# Remodelling a minibinder against the small subunit of acetolactate synthase

The surface covered by the binder was largely helical, a patch of methionine, phenylalanine and alanine side chains bordered by arginines and acidic residues. It belonged to the small subunit of acetolactate synthase, or possibly one domain of it, from an unclassified Gemmatimonadota bacterium.

Target sequence: MSGDGATMAQALSLLLDRELLALNRAVGELRRRNLPIESLAVGPGDAPGQARLTVIVNTDDATAEMTMRKLHKLSGVQSATRFPVRDGVARELALVKVRVPPERHAELLDVCDMFKATVVAEPPEQAIVQLAGTGAFVLAFVRALERFGILEMTRSGAVALPCLPAE

Starting 77-residue minibinder: DEEDREEIKKLVKKLIELAEESPEALKEYLRELYKAGKFNEDFIQELFEALYRIKKSNDDDDEKFQRFIDAFLEARR

Computed backbone of the complex, before any changes:
Amino acid sequence: MSGDGATMAQALSLLLDRELLALNRAVGELRRRNLPIESLAVGPGDAPGQARLTVIVNTDDATAEMTMRKLHKLSGVQSATRFPVRDGVARELALVKVRVPPERHAELLDVCDMFKATVVAEPPEQAIVQLAGTGAFVLAFVRALERFGILEMTRSGAVALPCLPAE
Amino acid sequence: DEEDREEIKKLVKKLIELAEESPEALKEYLRELYKAGKFNEDFIQELFEALYRIKKSNDDDDEKFQRFIDAFLEARR
């Protein structure tokens, strides 16, 4: 354990063959290294037949570099990049179901407008609201909604891209 | 940019100090910021991210956070 290496949020971005075995190998390697994973998100990659796995881990540069070397070697990993989250953009989507009696509906709309969140469904005396943002911003929104009573919440995990010079 | 981020950090610190001194002072200052058009998306995002990350210094950080929400809602009226 390095005393000099700063722990920070690192994004690991893998383009994989679009098959479960490739994903299993990548996740297995992460498990073997026992990294402090903050989130995992998988979706379509840049091309047909690709998947992109985005992993946010809190670790130092040396550990992240070592991990990337192992991930690059796995069968089904087409490419792998790493960057500190502070050097890029990371965002997630959250959906939050809240209890909102009719008399408090205007208050809900005010909170949503403040955060630029959207009401996407209104079951009786409830609402499902959505927000896309950084993890911290999403959690701040969730905390603001606690005044209503949170019934259920789901978060996608972060997707991330580095901020690079123009290509 | 970095200069804008530092300005927001200073502003967040001032808001926290005002909240500890006087709820009315906090509300008045937020109202001035709102009138000045300072409540844009970047400001709101940076502010609430910073407020969320602030470690608990008193017994109930959740109650303190909700008071900020109230002050913000009132300032927008």

Every structure and every effect on binding described here was computed, not measured.

The binder presented its third and fourth helices to the target's Met114, Phe115 and the stretch from Thr134 to Arg147. Each mutant was made from, and compared with, the current lead, which was initially the starting design.

## Gln45→Glu

In the binder's third helix, Gln45 rested against target Phe137. Introducing Gln45→Glu left the predicted affinity essentially unchanged. Glutamate lay against the same ring, suggesting that its similar shape mattered more than its charge. Glutamine was retained.

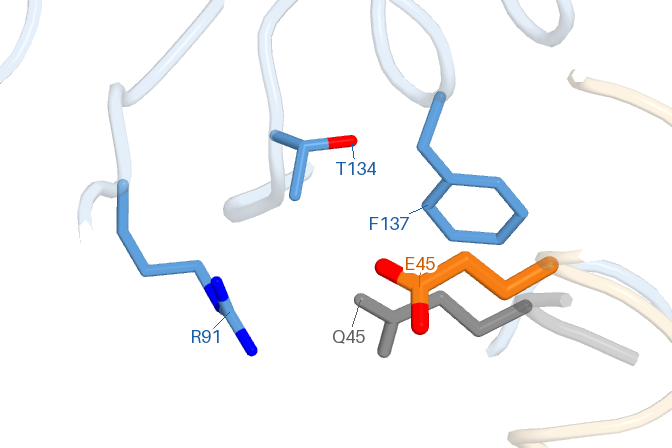
Gln45→Glu near target Arg91, Thr134 and Phe137, with the old side chain in gray, the new one in orange and target residues in blue. Each close-up shows one of several predicted models, with close polar atoms joined by dashes; a bond that most other predictions lack is treated as absent in the text.

## Ile69→Tyr

Ile69, in the binder's fourth helix, nestled among target Met114, Phe115, Ala144 and Arg147. The predicted effect of Ile69→Tyr was weaker binding, and the substitution was dropped. No reliable bound structure emerged, but a phenol ring may have been too bulky for this space.

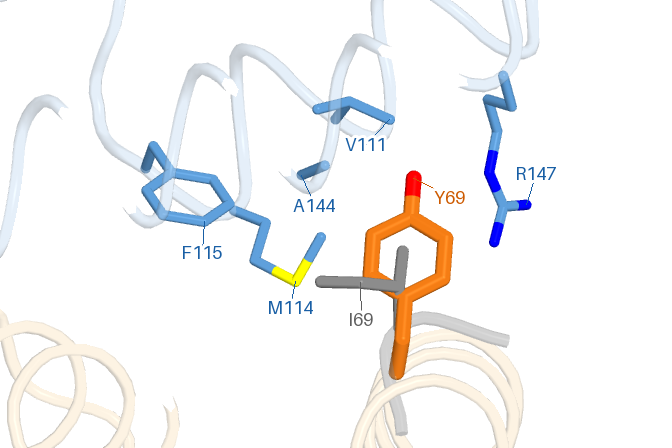
Ile69→Tyr with target Val111, Met114, Phe115, Ala144 and Arg147.

## Ile69→Ala

The same isoleucine, which spanned target Met114 and Ala144, was next cut back to a methyl group. All told, the Ile69→Ala mutant was expected to bind more weakly, so isoleucine stayed. The mutant's position on the target was uncertain. Alanine probably offered too little hydrophobic surface to fill the site.

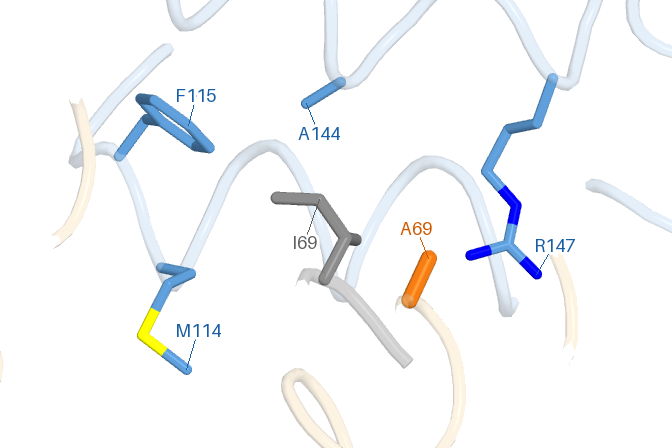
Ile69→Ala with target Met114, Phe115, Ala144 and Arg147.

## Gln66→Arg and Leu73→Phe

On the binder's fourth helix, Gln66 hydrogen-bonded to target Arg147 and the backbone of Arg143, while Leu73 lay against target Asp110, Val111 and Met114. The binder bearing both substitutions was predicted to perform like the current lead, and neither was kept.

Arg66 sat near the like charge of target Arg147, and Phe73 only grazed target Asp110. The binder also shifted, so that its Ile44 reached target Phe115 and its Glu49 left target Thr134. Gains and losses may have cancelled.

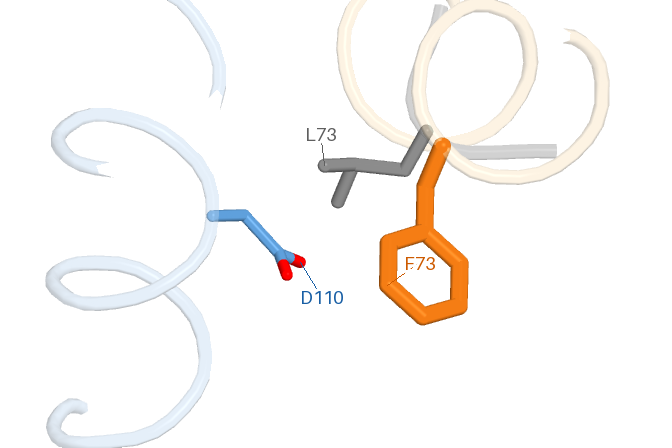
Leu73→Phe beside target Asp110, with the previous binder superimposed on the new pose.

## Glu49→Tyr and Ile69→His

Glu49, in the binder's third helix, hydrogen-bonded to target Thr134 and touched Ala136 and Phe137; binder Ile69 occupied its site beside target Phe115. Introducing Glu49→Tyr and Ile69→His decreased the computed affinity, and both were discarded. The complex could not be modelled with confidence. Removing a carboxylate, placing a polar ring among hydrophobic groups, or both could have been responsible.

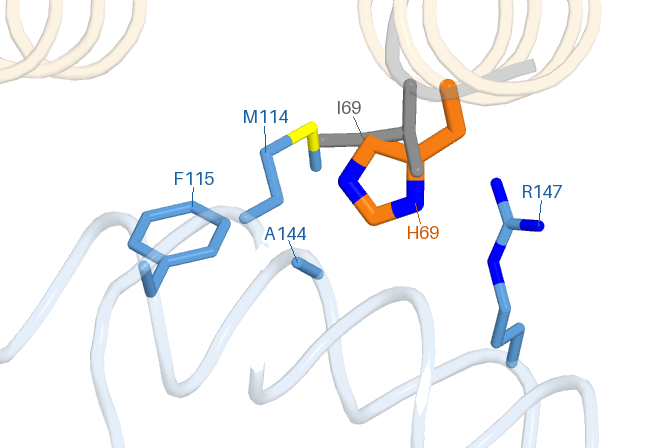
Ile69→His overlaid on the earlier design's pose, with target Met114, Phe115, Ala144 and Arg147.

## Phe72→Gln

Phe72, in the binder's fourth helix, leaned on target Met114. The modelled effect of Phe72→Gln was weaker binding, so phenylalanine remained. Glutamine's contacts could not be established. Methionine packs well against aromatic rings, and a flexible, polar amide was probably a poor replacement.

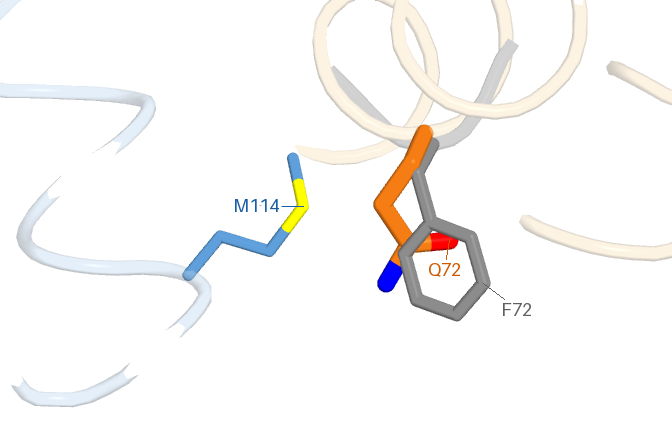
Phe72→Gln beside target Met114.

## Ile69→Val

This substitution removed a single carbon from binder Ile69, which touched target Met114, Phe115, Ala144 and Arg147. The Ile69→Val mutant was predicted to bind more strongly and became the current lead.

Valine kept only the contacts with Ala144 and Arg147, so contacts alone did not explain the gain. Read alongside tyrosine and alanine, the result suggested that a compact, branched hydrocarbon fitted best.

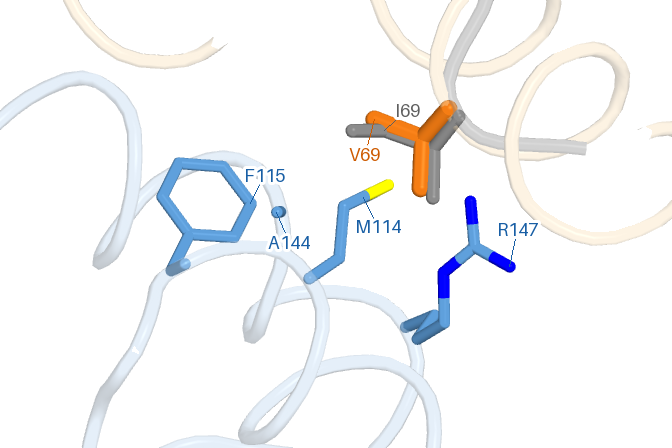
Ile69→Val with target Met114, Phe115, Ala144 and Arg147.

## Phe48→Asn

From the binder's third helix, Phe48 pressed into target Met114, Phe115 and Phe137. In the predictions, the binder bearing Phe48→Asn fell far short of the current lead and was set aside. It had no dependable binding arrangement. Small, polar asparagine presumably could not replace a ring that joined both sides of the hydrophobic patch.

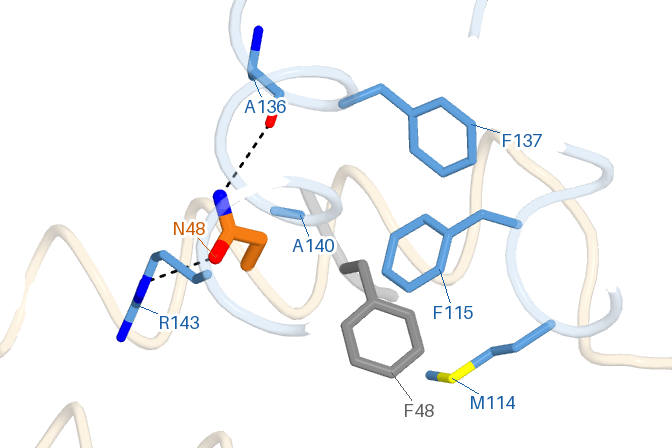
Phe48→Asn amid target residues including Met114, Phe115, Phe137 and Ala140.

## Glu49→Tyr

Binder Glu49, still hydrogen-bonded to target Thr134 and touching Ala136 and Phe137, was now replaced on its own. Introducing Glu49→Tyr sharply decreased the predicted affinity, and glutamate stayed. The tyrosine could not be placed reliably; its bulk or the lost negative charge may have been costly. This substitution could therefore have contributed to the earlier decline with Ile69→His.

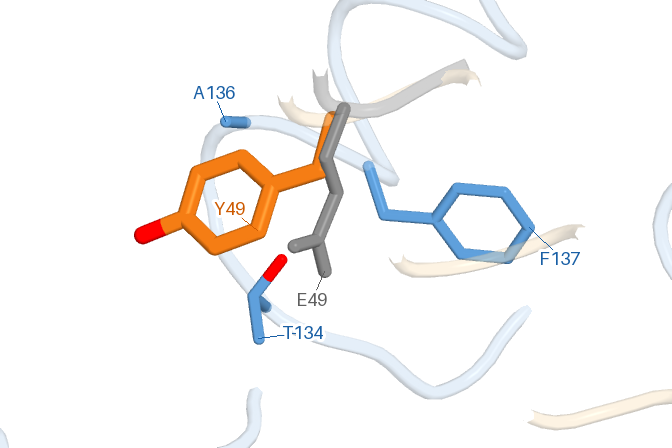
Glu49→Tyr with target Thr134, Ala136 and Phe137.

## Phe72→His

Here the binder's Phe72 ring, lying on target Met114, was exchanged for an imidazole. The expected effect of Phe72→His was weaker binding, and the current lead stood. The bound geometry was again uncertain. Together with glutamine, histidine implied that Met114 needed a hydrophobic partner, and that a smaller, polar ring was not enough.

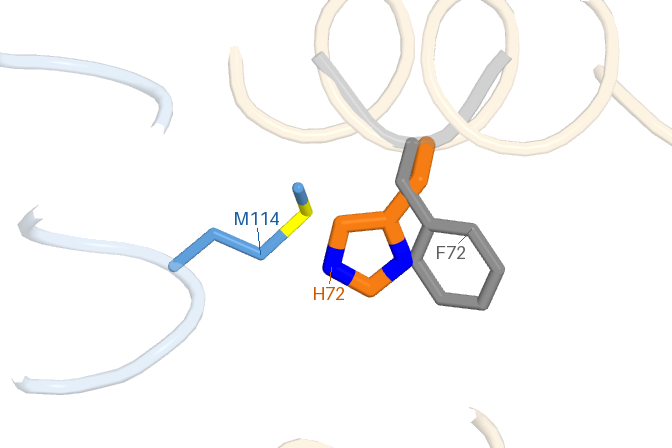
Phe72→His beside target Met114.

## Asp62→Trp and Arg76→His

These residues sat at opposite ends of the binder's fourth helix. Asp62 formed a salt bridge with target Arg143, close to the like charge of Glu146. Arg76 formed one with target Asp113 and also touched Met114. All told, the double mutant was computed to bind far more weakly and was not pursued.

No trustworthy complex was obtained. Loss of the salt bridges was a plausible cause, although neither substitution was tested alone.

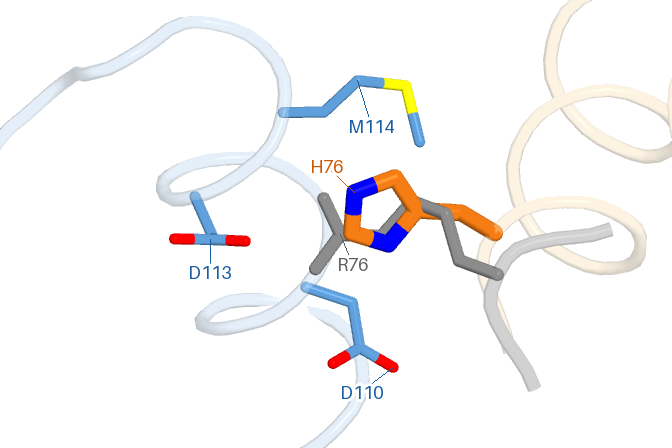
Arg76→His with target Asp110, Asp113 and Met114.

## Gln45→Ser

Binder Gln45 still rested on target Phe137. The binder bearing Gln45→Ser was predicted to outperform the current lead and replaced it, carrying Val69 along.

Serine touched target Ala136 and hydrogen-bonded to the backbone of Phe137. The binder shifted: its Glu41 gained a salt bridge with target Arg91, its Phe48 traded target Phe137 for Ala144, and its Glu49 lost the hydrogen bond to target Thr134. A short side chain may have let the third helix settle where a hydroxyl could reach the target's main chain.

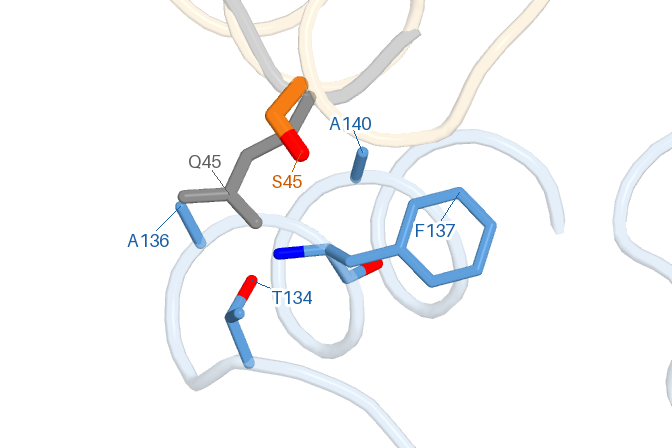
Gln45→Ser with target Thr134, Ala136, Phe137 and Ala140, the previous binder superimposed on the new pose.

## Phe65→Trp and Gln66→Asn

In the binder's fourth helix, Phe65 lay against target Arg143, and Gln66 hydrogen-bonded to target Arg147 through both side chain and backbone. Introducing Phe65→Trp and Gln66→Asn increased the predicted affinity, and both joined the current lead.

Trp65 stayed on Arg143, Asn66 kept only the backbone hydrogen bond, and binder Tyr52 gained contact with target Glu146. The broader indole may have covered the arginine better, but the gain could not be assigned to either substitution.

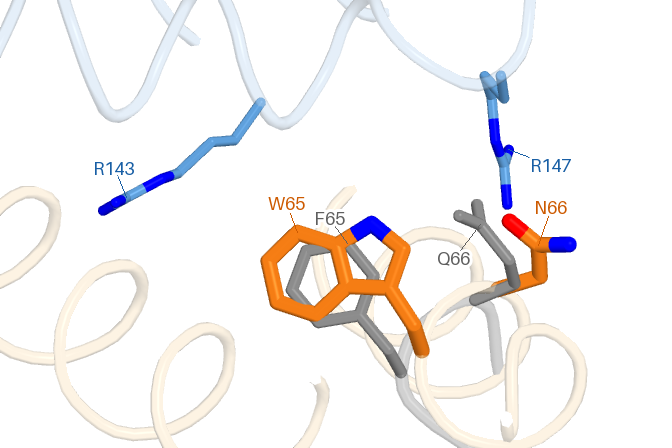
Phe65→Trp and Gln66→Asn with target Arg143 and Arg147.

## Ser45→Glu and Leu73→Val

Binder Ser45 engaged target Ala136 and the Phe137 backbone, while binder Leu73 now touched target Val111. The predicted effect of Ser45→Glu with Leu73→Val was much weaker binding, and neither was adopted.

Glu45 touched Phe137 and formed a salt bridge with target Arg91, but lacked serine's hydrogen bond. Val73 met target Arg147 instead of Val111. Binder Glu49 lost a salt bridge to target Arg143, and binder Asn66 lost its bond to Arg147. These losses apparently outweighed the new ion pair, with each substitution's share unknown.

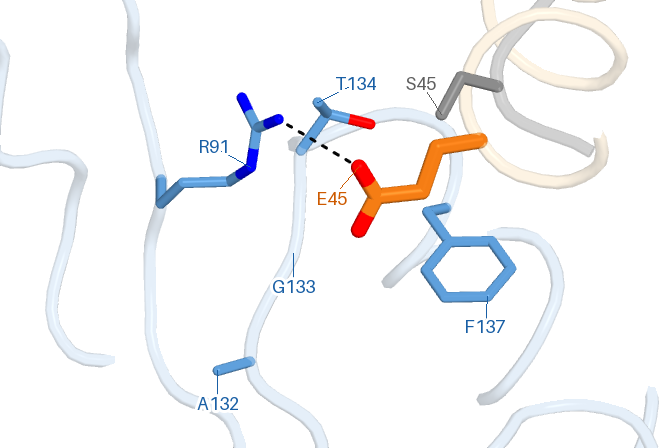
Ser45→Glu near target Arg91, Thr134 and Phe137, with the previous binder superimposed on the new pose.

## Ile44→Leu and Ser45→Glu

In the binder's third helix, Ile44 contacted target Phe115 and Phe137, next to Ser45 and its bond to the target backbone. All told, the mutant combining Ile44→Leu and Ser45→Glu was expected to bind far more weakly, leaving the current lead in place.

Leu44 kept both aromatic partners and added target Met114. Glu45 touched target Ala136 and Phe137 without the hydrogen bond. Elsewhere, binder Tyr34 and Phe72 lost contact with target Met114 and Phe115, respectively. Ser45→Glu was common to this mutant and the previous one, making it the likelier cause, though it was never isolated. Its earlier neutrality was no contradiction, since glutamate had then replaced glutamine.

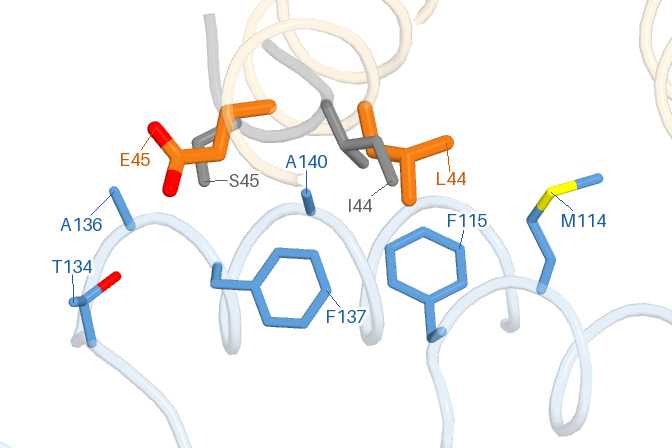
Ile44→Leu and Ser45→Glu with target residues including Met114, Phe115, Ala136 and Phe137.

## What this target wants from a binder

The best design combined Gln45→Ser, Phe65→Trp, Gln66→Asn and Ile69→Val. It was predicted to bind far better than the starting design, with a confidently modelled interface.

Final sequence: DEEDREEIKKLVKKLIELAEESPEALKEYLRELYKAGKFNEDFISELFEALYRIKKSNDDDDEKWNRFVDAFLEARR

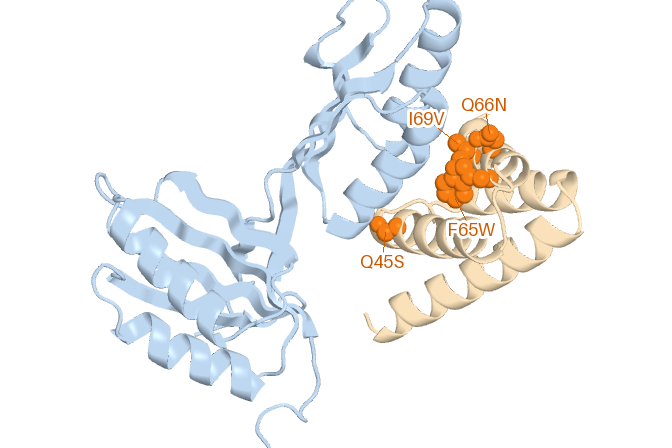
The final complex, with the target in pale blue, the binder in pale orange and side chains differing from the start as orange spheres.

The predictions favored hydrophobic rings at binder positions 48 and 72, over the target's Met114 and Phe115 patch. They preferred compact residues at two other sites: valine at 69, against target Arg147, and serine at 45, within reach of the target's Phe137 backbone. Binder Trp65 and Asn66 were favored as a pair beside the target's arginines. Around this core, the best model matched binder Glu41, Glu49, Asp70 and Arg76 with target Arg91, Arg143, Arg147 and Asp113, respectively, although these salt bridges were not all tested individually.

The predictions argued against polar replacements at 48 or 72, tyrosine or alanine at 69, and tyrosine at 49. On the evidence of double mutants, they also disfavored removing the charges at 62 and 76 together, or exchanging Ser45 for glutamate.